# Nanobody substitutions against a bacterial 8-oxo-dGTP diphosphatase

Target sequence: MIEVVGAVIEFDGKLLAFQRGAAKYDYIANKYEFPGGKVEEGEDHKFALARELKEELELEAEVNDYVTTLEHAYPDFSIKMHCFIVHLDQFDGKLKEHKRFAHVSLTDADRLDWIEADRPVLQILKKRFTHVFTG

Starting nanobody, numbered sequentially along the chain: QVQLVESGGGLVQPGGSLRLSCAASGIILSRASVGWYRQAPGKQRELVARSSRGGSTNYADSVKGRFTISRDNDKSTVYLQMNSLKPEDTAVYYCNILYLDTVTGIGYSSWGQGTQVTVSS

Predicted complex (target, then binder):
């Protein structure tokens, strides 16, 4: 089981979601996700998330509130994903690995083609974090 | 589709000046965040200057006071005025845009192929 972290990014009252490019597995390629990555051995989850956001998006972000932890089994591997809120005052960062992004309300986010593991997080946001996403 | 073409690079002596241009087609430039990056041999690509959609500018510390980013939205062109050039400014310079479609909420990033700047006596 691969341990990963994911960022639920709030900007201007809306969610930022990022579309992956080409990938080895078709259930991952071109899907929208909460950005993040693998937790390294002995690494704190919030530090891992800040590191991944800097590496992938060149964001200097403070990792805030815990959202949830979910487990998901794909055909070829399983993940345990820990999600945290990230607030941004501005977004003009670089898309180093993603091909597109979406800046959308939680309602409009349903229409994105989400990676399978990440979609349950969206439902949790709609139930418990509407005070964060007011736009 | 967005296309970015850089020009204006070349060989210049220390203390000299160059003006880089980035012709952007296929977008409404006023809706984009634009930037200049550079990559020297053996180094990672680094931000030089960025101009936000709202008009704010940011510069790398190593170029503040010497370089100025600007844009002409009517000509769909982004500029980098480089003054007081130093040998350490030698690099390939890349234009970058970050575009957001405000109707759909969908955005993307695009890069040019780069233009060489060489500062040498």
């Amino acid at each position: 089981m691969i341990e990963v972290v994911g960022a639920v990014i709030e900007f201007d009252g809306k969610l930022l979601a990022f579309q992956r490019g080409a990938a080895k597995y078709d259930y991952i390629a071109n899907k929208y996700e909460f950005p993040g990555g693998k937790v390294e051995e002995g690494e704190d989850h919030k530090f891992a998330l800040a590191r991944e956001l800097k590496e992938e998006l060149e964001l200097e972000a403070e990792v805030n509130d815990y959202v949830t932890t979910l487990e998901h089994a794909y055909p070829d591997f399983s993940i345990k994903m820990h999600c945290f809120i990230v607030h941004l005052d501005q977004f003009d960062g670089k898309l180093k690995e993603h091909k597109r992004f979406a800046h959308v309300s939680l309602t409009d986010a349903d229409r994105l083609d989400w990676i399978e593991a990440d979609r349950p997080v969206l439902q949790i946001l709609k139930k418990r974090f509407t005070h964060v996403f007011t736009g | 589709q967005v296309q970015l073409v850089e020009s204006g690079g070349g060989l210049v002596q220390p203390g000299g000046s160059l003006r880089l241009s980035c012709a952007a087609s296929g977008i409404i430039l006023s809706r984009a965040s634009v930037g200049w990056y550079r990559q020297a041999p053996g180094k990672q690509r680094e931000l030089v200057a960025r101009s936000s959609r709202g008009g704010s500018t940011n510069y790398a510390d190593s170029v503040k006071g010497r370089f100025t980013i600007s844009r002409d939205n009517d000509k769909s062109t982004v500029y980098l005025q480089m003054n007081s050039l130093k040998p350490e400014d030698t690099a390939v310079y890349y234009c970058n845009i970050l575009y957001l479609d405000t109707v759909t909420g969908i955005g993307y990033s695009s890069w040019g192929q780069g233009t060489q700047v060489t500062v040498s006596s």

Nothing here was measured: all structures and effects on binding are computed predictions.

## Ser33Val and Tyr108Trp

Problem: Label the Ser33Val/Tyr108Trp mutant as a predicted gain, loss or neutral for binding.

Solution: Loss. In the parent sequence, CDR1 Ser33 grazes target Asp92, while CDR3 Tyr108 brushes target Leu95 and Lys99 through Phe101. The mutant has no reliable pose, and such light contacts do not explain why.

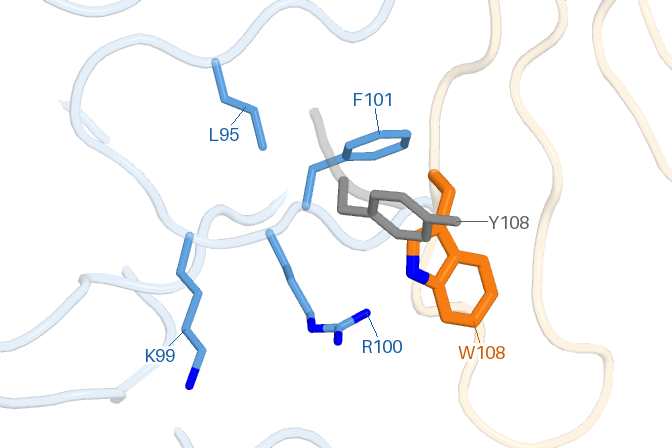
Tyr108Trp near target Leu95, Lys99, Arg100 and Phe101, with the old side chain gray, the new one orange and target residues blue. Only one of the repeated predictions is pictured each time, with dashes for its possible hydrogen bonds; the discussion ignores those that don't recur across predictions.

## Gly107Trp

Problem: Is the Gly107Trp mutant predicted to bind less well than the parent sequence?

Solution: Yes, much weaker binding is predicted. Gly107 in CDR3 forms a backbone-to-backbone hydrogen bond with Phe101, on a target strand. Such close pairing may leave no room for an indole ring, and the mutant cannot be placed with confidence.

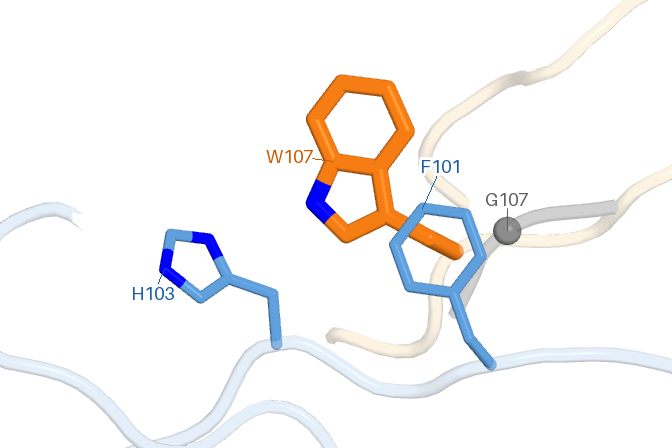
Gly107Trp beside target Phe101 and His103.

## Leu100Val and Gly105Asp

Problem: Would Leu100Val with Gly105Asp be a predicted gain or loss for binding?

Solution: A large loss. In CDR3, Leu100 rests against target Phe101 and His103, and Gly105 pairs with the His103 backbone. No dependable pose remains. Valine may fall short of the rings, or aspartate's charge may be unwelcome; the two effects cannot be separated.

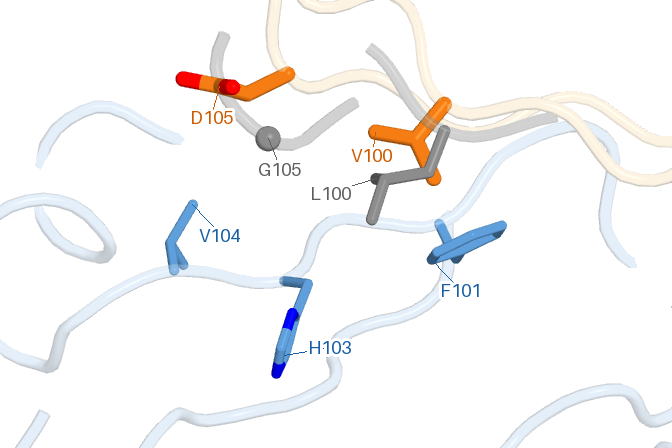
Gly105Asp and Leu100Val laid onto the parent's pose, near target Phe101, His103 and Val104.

## Asn58Glu and Leu100Phe

Problem: Is Asn58Glu with Leu100Phe a predicted upgrade over the parent sequence?

Solution: No, it's a downgrade, and the pose becomes uncertain. Asn58 in CDR2 has no lasting target contact. Suspicion therefore falls on replacing Leu100, since a rigid ring may fit poorly against target Phe101 and His103, but that substitution is not tested alone.

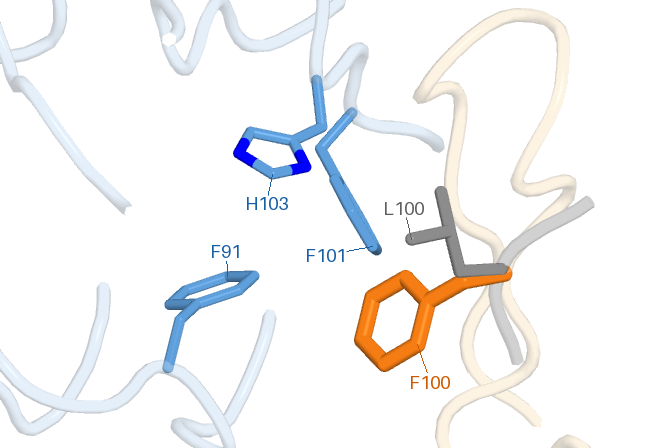
Leu100Phe laid onto the parent's pose, near target Phe91, Phe101 and His103.

## Ser52Thr and Thr104Leu

Problem: Classify Ser52Thr with Thr104Leu as a predicted gain, loss or neutral.

Solution: Loss, and a large one. CDR2 Ser52 only skims target Asp92, as CDR3 Thr104 does target Val104. The mutant finds no convincing placement, which these marginal contacts leave unexplained.

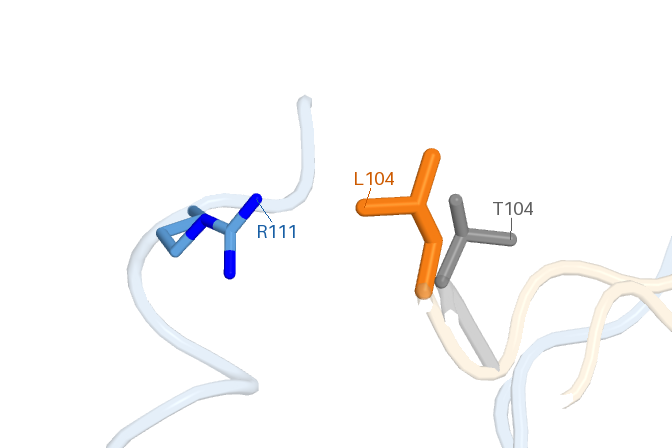
Thr104Leu with target Arg111.

## Leu98Glu and Gly107Gln

Problem: Is Leu98Glu with Gly107Gln expected to weaken binding?

Solution: Yes, far weaker binding is expected, with no trustworthy pose. CDR3 Leu98 nestles among target Phe91, Asp92, Leu95 and Phe101. Glutamate would bring negative charge into a mostly oily patch beside an acid, while glutamine could crowd the backbone pairing of the binder's Gly107. Either might suffice.

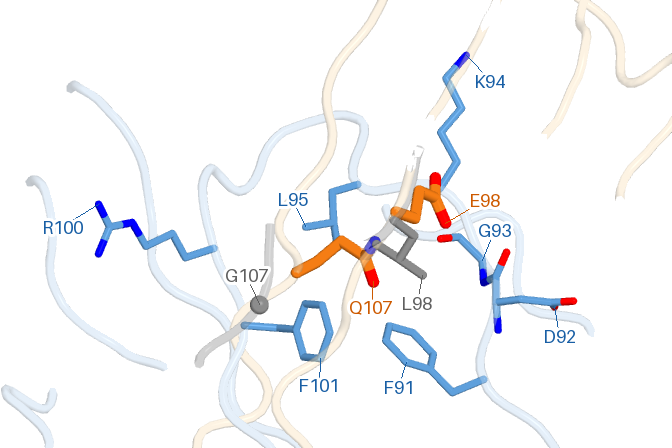
Leu98Glu and Gly107Gln laid onto the parent's pose, near target Phe91, Asp92, Leu95 and Phe101.

## Gly105Ala and Gly107Tyr

Problem: Would Gly105Ala with Gly107Tyr be a gain or a loss in modelled binding?

Solution: A large loss. These glycines hydrogen-bond to the backbones of target His103 and Phe101, respectively, and the mutant has no settled pose. Since Gly107Trp alone does similar damage, tyrosine's bulk is a plausible cause; alanine's share is unknown.

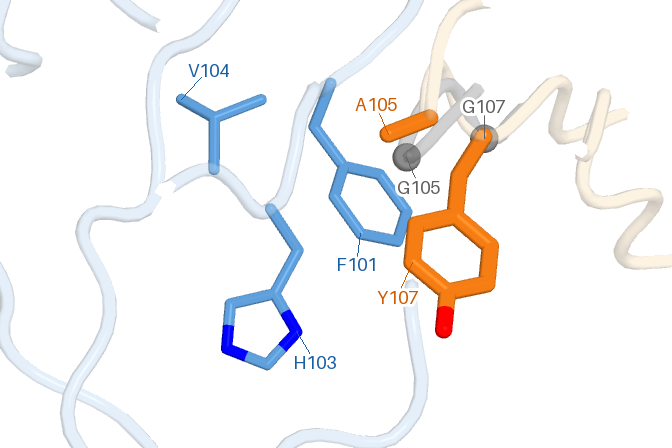
Gly107Tyr and Gly105Ala beside target Phe101, His103 and Val104.

## Tyr99Ile

Problem: Is Tyr99Ile a predicted upgrade for binding?

Solution: No, it's a downgrade. Tyr99 in CDR3 makes only glancing contact with target Phe101, yet isoleucine leaves the pose in doubt. Tyrosine may support the loop's shape, though the contacts cannot establish this.

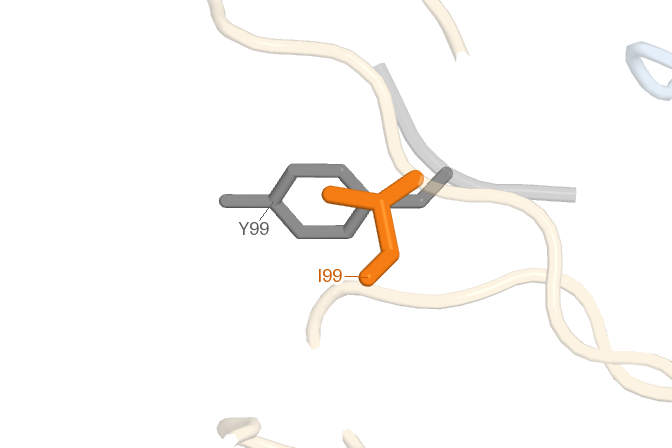
Tyr99Ile, with no target residue close enough to draw.

## Asn58Glu and Leu98Gln

Problem: Label Asn58Glu with Leu98Gln as a computed gain, loss or neutral for binding.

Solution: Loss, by a wide margin, with no credible pose. The binder's Asn58 has no steady partner, whereas its Leu98 meets target Phe91, Leu95 and Phe101. Glutamine is uncharged but still polar, so losing nonpolar packing is the likelier, though unproven, cause.

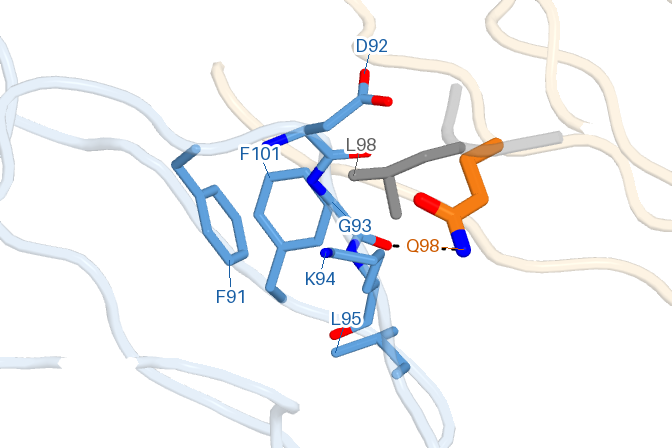
Leu98Gln near target Phe91, Asp92, Leu95 and Phe101.

## Tyr108Ile and Ser109Ile

Problem: Is the Tyr108Ile/Ser109Ile mutant predicted to bind less well than the parent sequence?

Solution: No; far better binding is predicted, and this mutant becomes the parent sequence. CDR3 Ser109 lay against target Leu95 alone, but Ile109 also reaches Phe91 and Asp92, plausibly covering more nonpolar surface. Ile108, like the tyrosine before it, touches the target only lightly.

The pose also shifts. Framework Arg45 gains a salt bridge to target Glu58 and a hydrogen bond to the Asp92 backbone. Framework Tyr37 moves from target Lys94 to Asp92, while binder Leu98 leaves Asp92 and Leu95. Neither substitution can take sole credit.

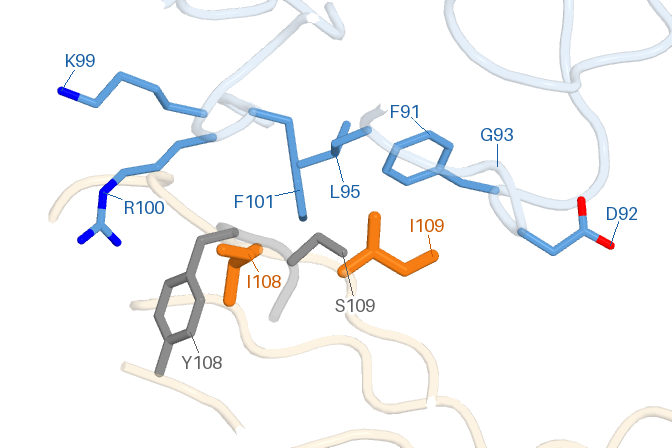
Ser109Ile and Tyr108Ile near target Phe91, Asp92, Leu95, Lys99 and Phe101.

## Ile108Phe

Problem: Would Ile108Phe be a predicted gain or loss for binding?

Solution: Neither one, so the parent sequence stays. Ile108 grazes target Lys99 and Phe101; phenylalanine grazes Leu95, Arg100 and Phe101. Binder Ile109 loses its packing with target Asp92 and Leu95 at no evident net cost. Position 108 seems peripheral enough to accept either shape.

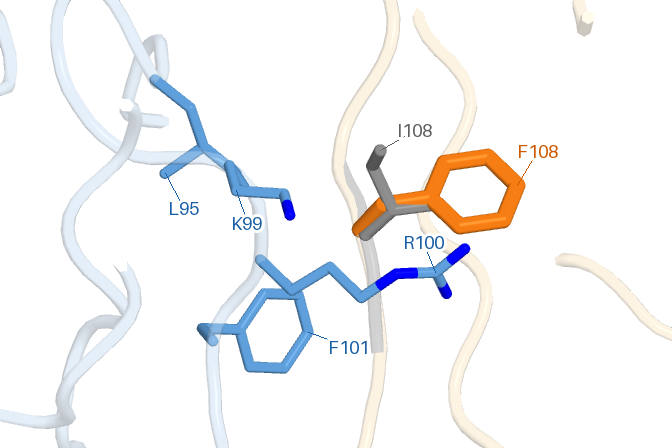
Ile108Phe near target Leu95, Lys99, Arg100 and Phe101.

## Ser33Gln and Asn58Glu

Problem: Is Ser33Gln with Asn58Glu a predicted upgrade over the parent sequence?

Solution: Yes, it's an upgrade, and both substitutions are carried forward. Neither position holds a steady target contact before or after, so the contacts offer no explanation. The result does suggest that Asn58Glu is tolerable, and that its earlier partners caused those losses.

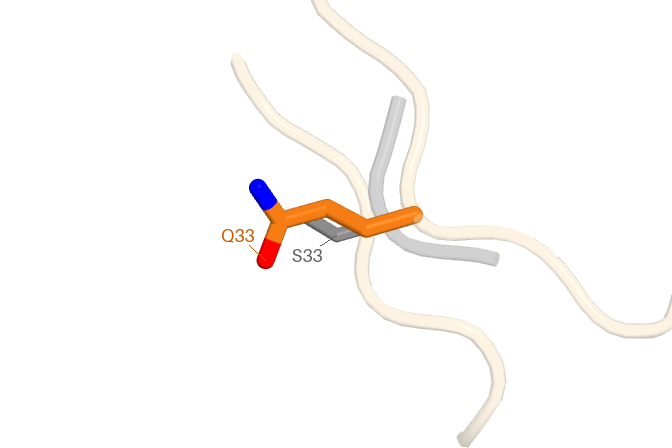
Ser33Gln, with no target residue near enough to show.

## Gly105Asn

Problem: Classify Gly105Asn as a gain, loss or neutral for predicted binding.

Solution: Gain, giving a new parent sequence. Asn105 keeps glycine's backbone hydrogen bond with target His103 and adds packing against Val104. That extra contact probably accounts for the benefit, and it shows that this position can accommodate a side chain.

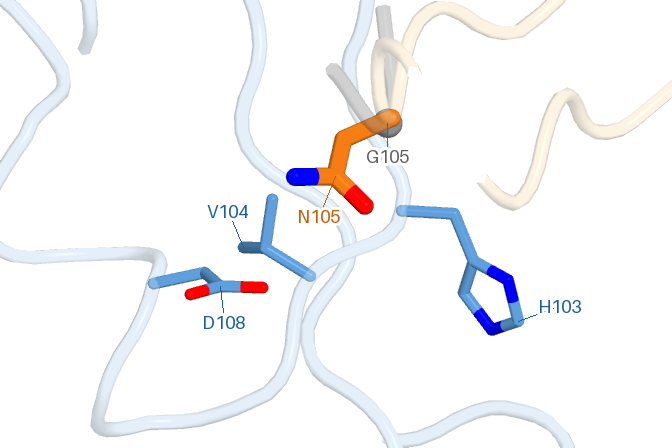
Gly105Asn beside target His103, Val104 and Asp108.

## Leu100Val and Ile109Arg

Problem: Is the Leu100Val/Ile109Arg mutant expected to bind less well than the parent sequence?

Solution: Yes, much weaker binding is expected, and the pose is unresolved. Binder Leu100 now contacts target Phe11, Phe101 and His103, while Ile109 lies against Phe91, Asp92, Gly93 and Phe101. Shortening one and charging the other could each disrupt packing on these rings.

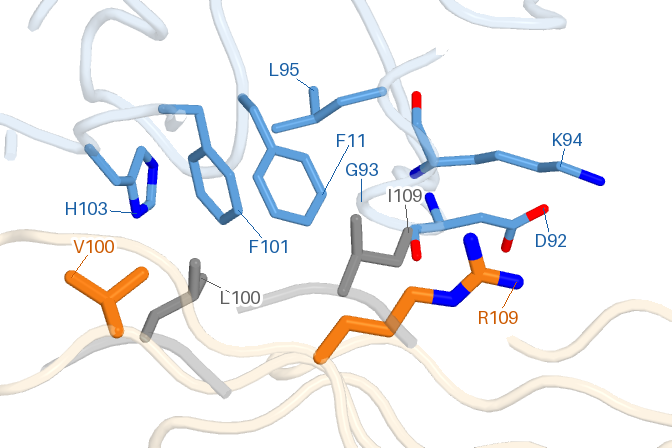
Ile109Arg and Leu100Val near target Phe11, Asp92, Gly93, Phe101 and His103.

## Leu98Ile and Ile108Met

Problem: Would Leu98Ile with Ile108Met be a computed gain or loss for binding?

Solution: A large loss. Leu98 sits against target Phe11 and Phe91, whereas isoleucine meets Phe101 instead. Met108 engages target Arg100, going beyond Ile108's light touch on Phe101, and binder Ile106 picks up Arg100 and Ala102. However, binder Leu100 loses target Phe11, and Ile109 and Trp111 lose target Asp92. The new contacts apparently cannot compensate.

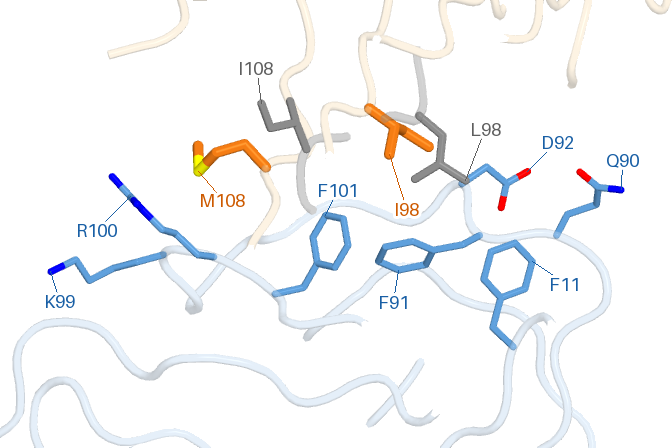
Leu98Ile and Ile108Met near target Phe11, Phe91, Arg100 and Phe101.

## Gly107Gln and Ile108Leu

Problem: Is Gly107Gln with Ile108Leu an upgrade in modelled binding?

Solution: No, it's a steep downgrade, without a reliable pose. Ile108 hardly meets target Phe101, but Gly107 bonds to its backbone. Crowding by glutamine would fit every other replacement of Gly107, although leucine may contribute.

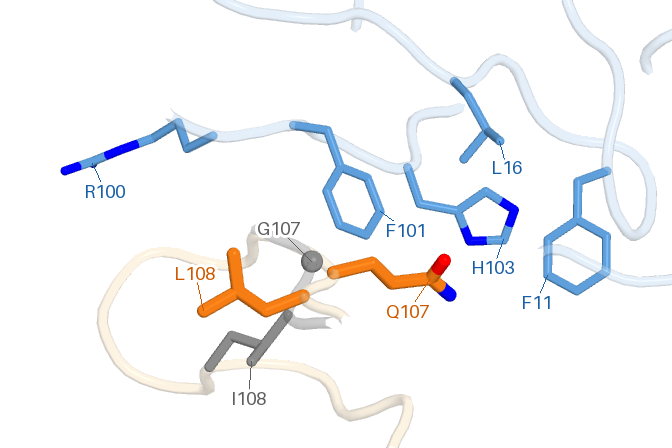
Gly107Gln and Ile108Leu laid onto the parent's pose, near target Phe11, Arg100, Phe101 and His103.

## Leu98Ile

Problem: Label Leu98Ile alone as a predicted gain, loss or neutral.

Solution: Loss. Isoleucine again trades target Phe11 and Phe91 for Phe101. Binder Ile106 gains target Arg100, but Tyr37 loses its hydrogen bond to target Asp92, Leu100 leaves target Phe11, and Asn105 leaves target Val104. Branching closer to the backbone seems to fit poorly here. The loss is smaller than with Ile108Met, suggesting that methionine adds its own penalty.

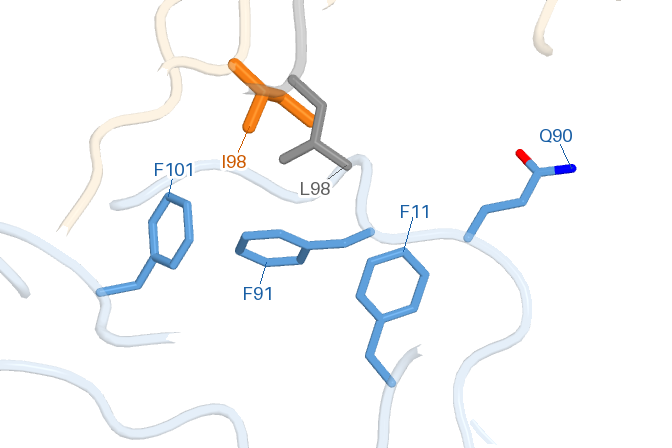
Leu98Ile near target Phe11, Gln90, Phe91 and Phe101.

## What this target wants

The best design carries Ser33Gln, Asn58Glu, Gly105Asn, Tyr108Ile and Ser109Ile. It is predicted to bind far better than the starting nanobody, with a confidently modelled interface.

Final sequence: QVQLVESGGGLVQPGGSLRLSCAASGIILSRAQVGWYRQAPGKQRELVARSSRGGSTEYADSVKGRFTISRDNDKSTVYLQMNSLKPEDTAVYYCNILYLDTVTNIGIISWGQGTQVTVSS

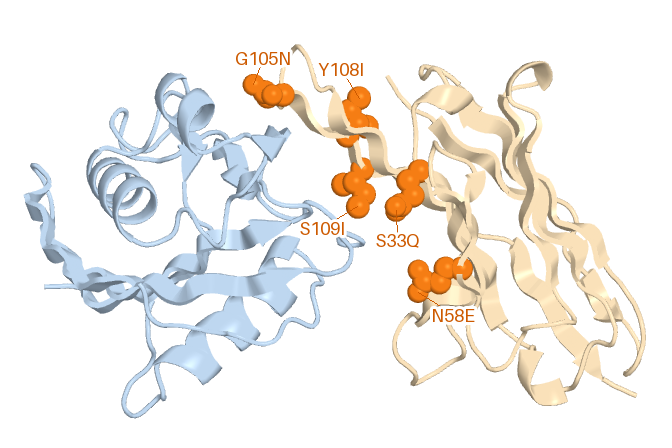
The final complex, with the target pale blue, the binder pale orange and side chains that differ from the start as orange spheres.

The predictions favor a CDR3 that pairs with the target's strand, through backbone hydrogen bonds from Asn105 to target His103 and from Gly107 to target Phe101. Asparagine suits binder position 105, while position 107 appears to need glycine.

They also favor aliphatic side chains against the target's Phe11, Phe91 and Phe101: leucine at binder positions 98 and 100, and isoleucine at 109. Position 108 accepts isoleucine or phenylalanine.

Around this core, framework Tyr37, Arg45 and Trp111 hold the target's Asp92 loop, and Arg45 supplies a positive charge for target Glu58. In the final model, binder Gln33 also hydrogen-bonds to target Gln90.

The predictions argue against bulk at binder position 107, polar or charged groups at 98 and 109, resizing Leu100, and replacing Tyr99 with isoleucine, though several of these warnings rest on paired substitutions. Even exchanging Leu98 for its isomer is predicted to weaken binding, so shape appears to matter alongside hydrophobicity.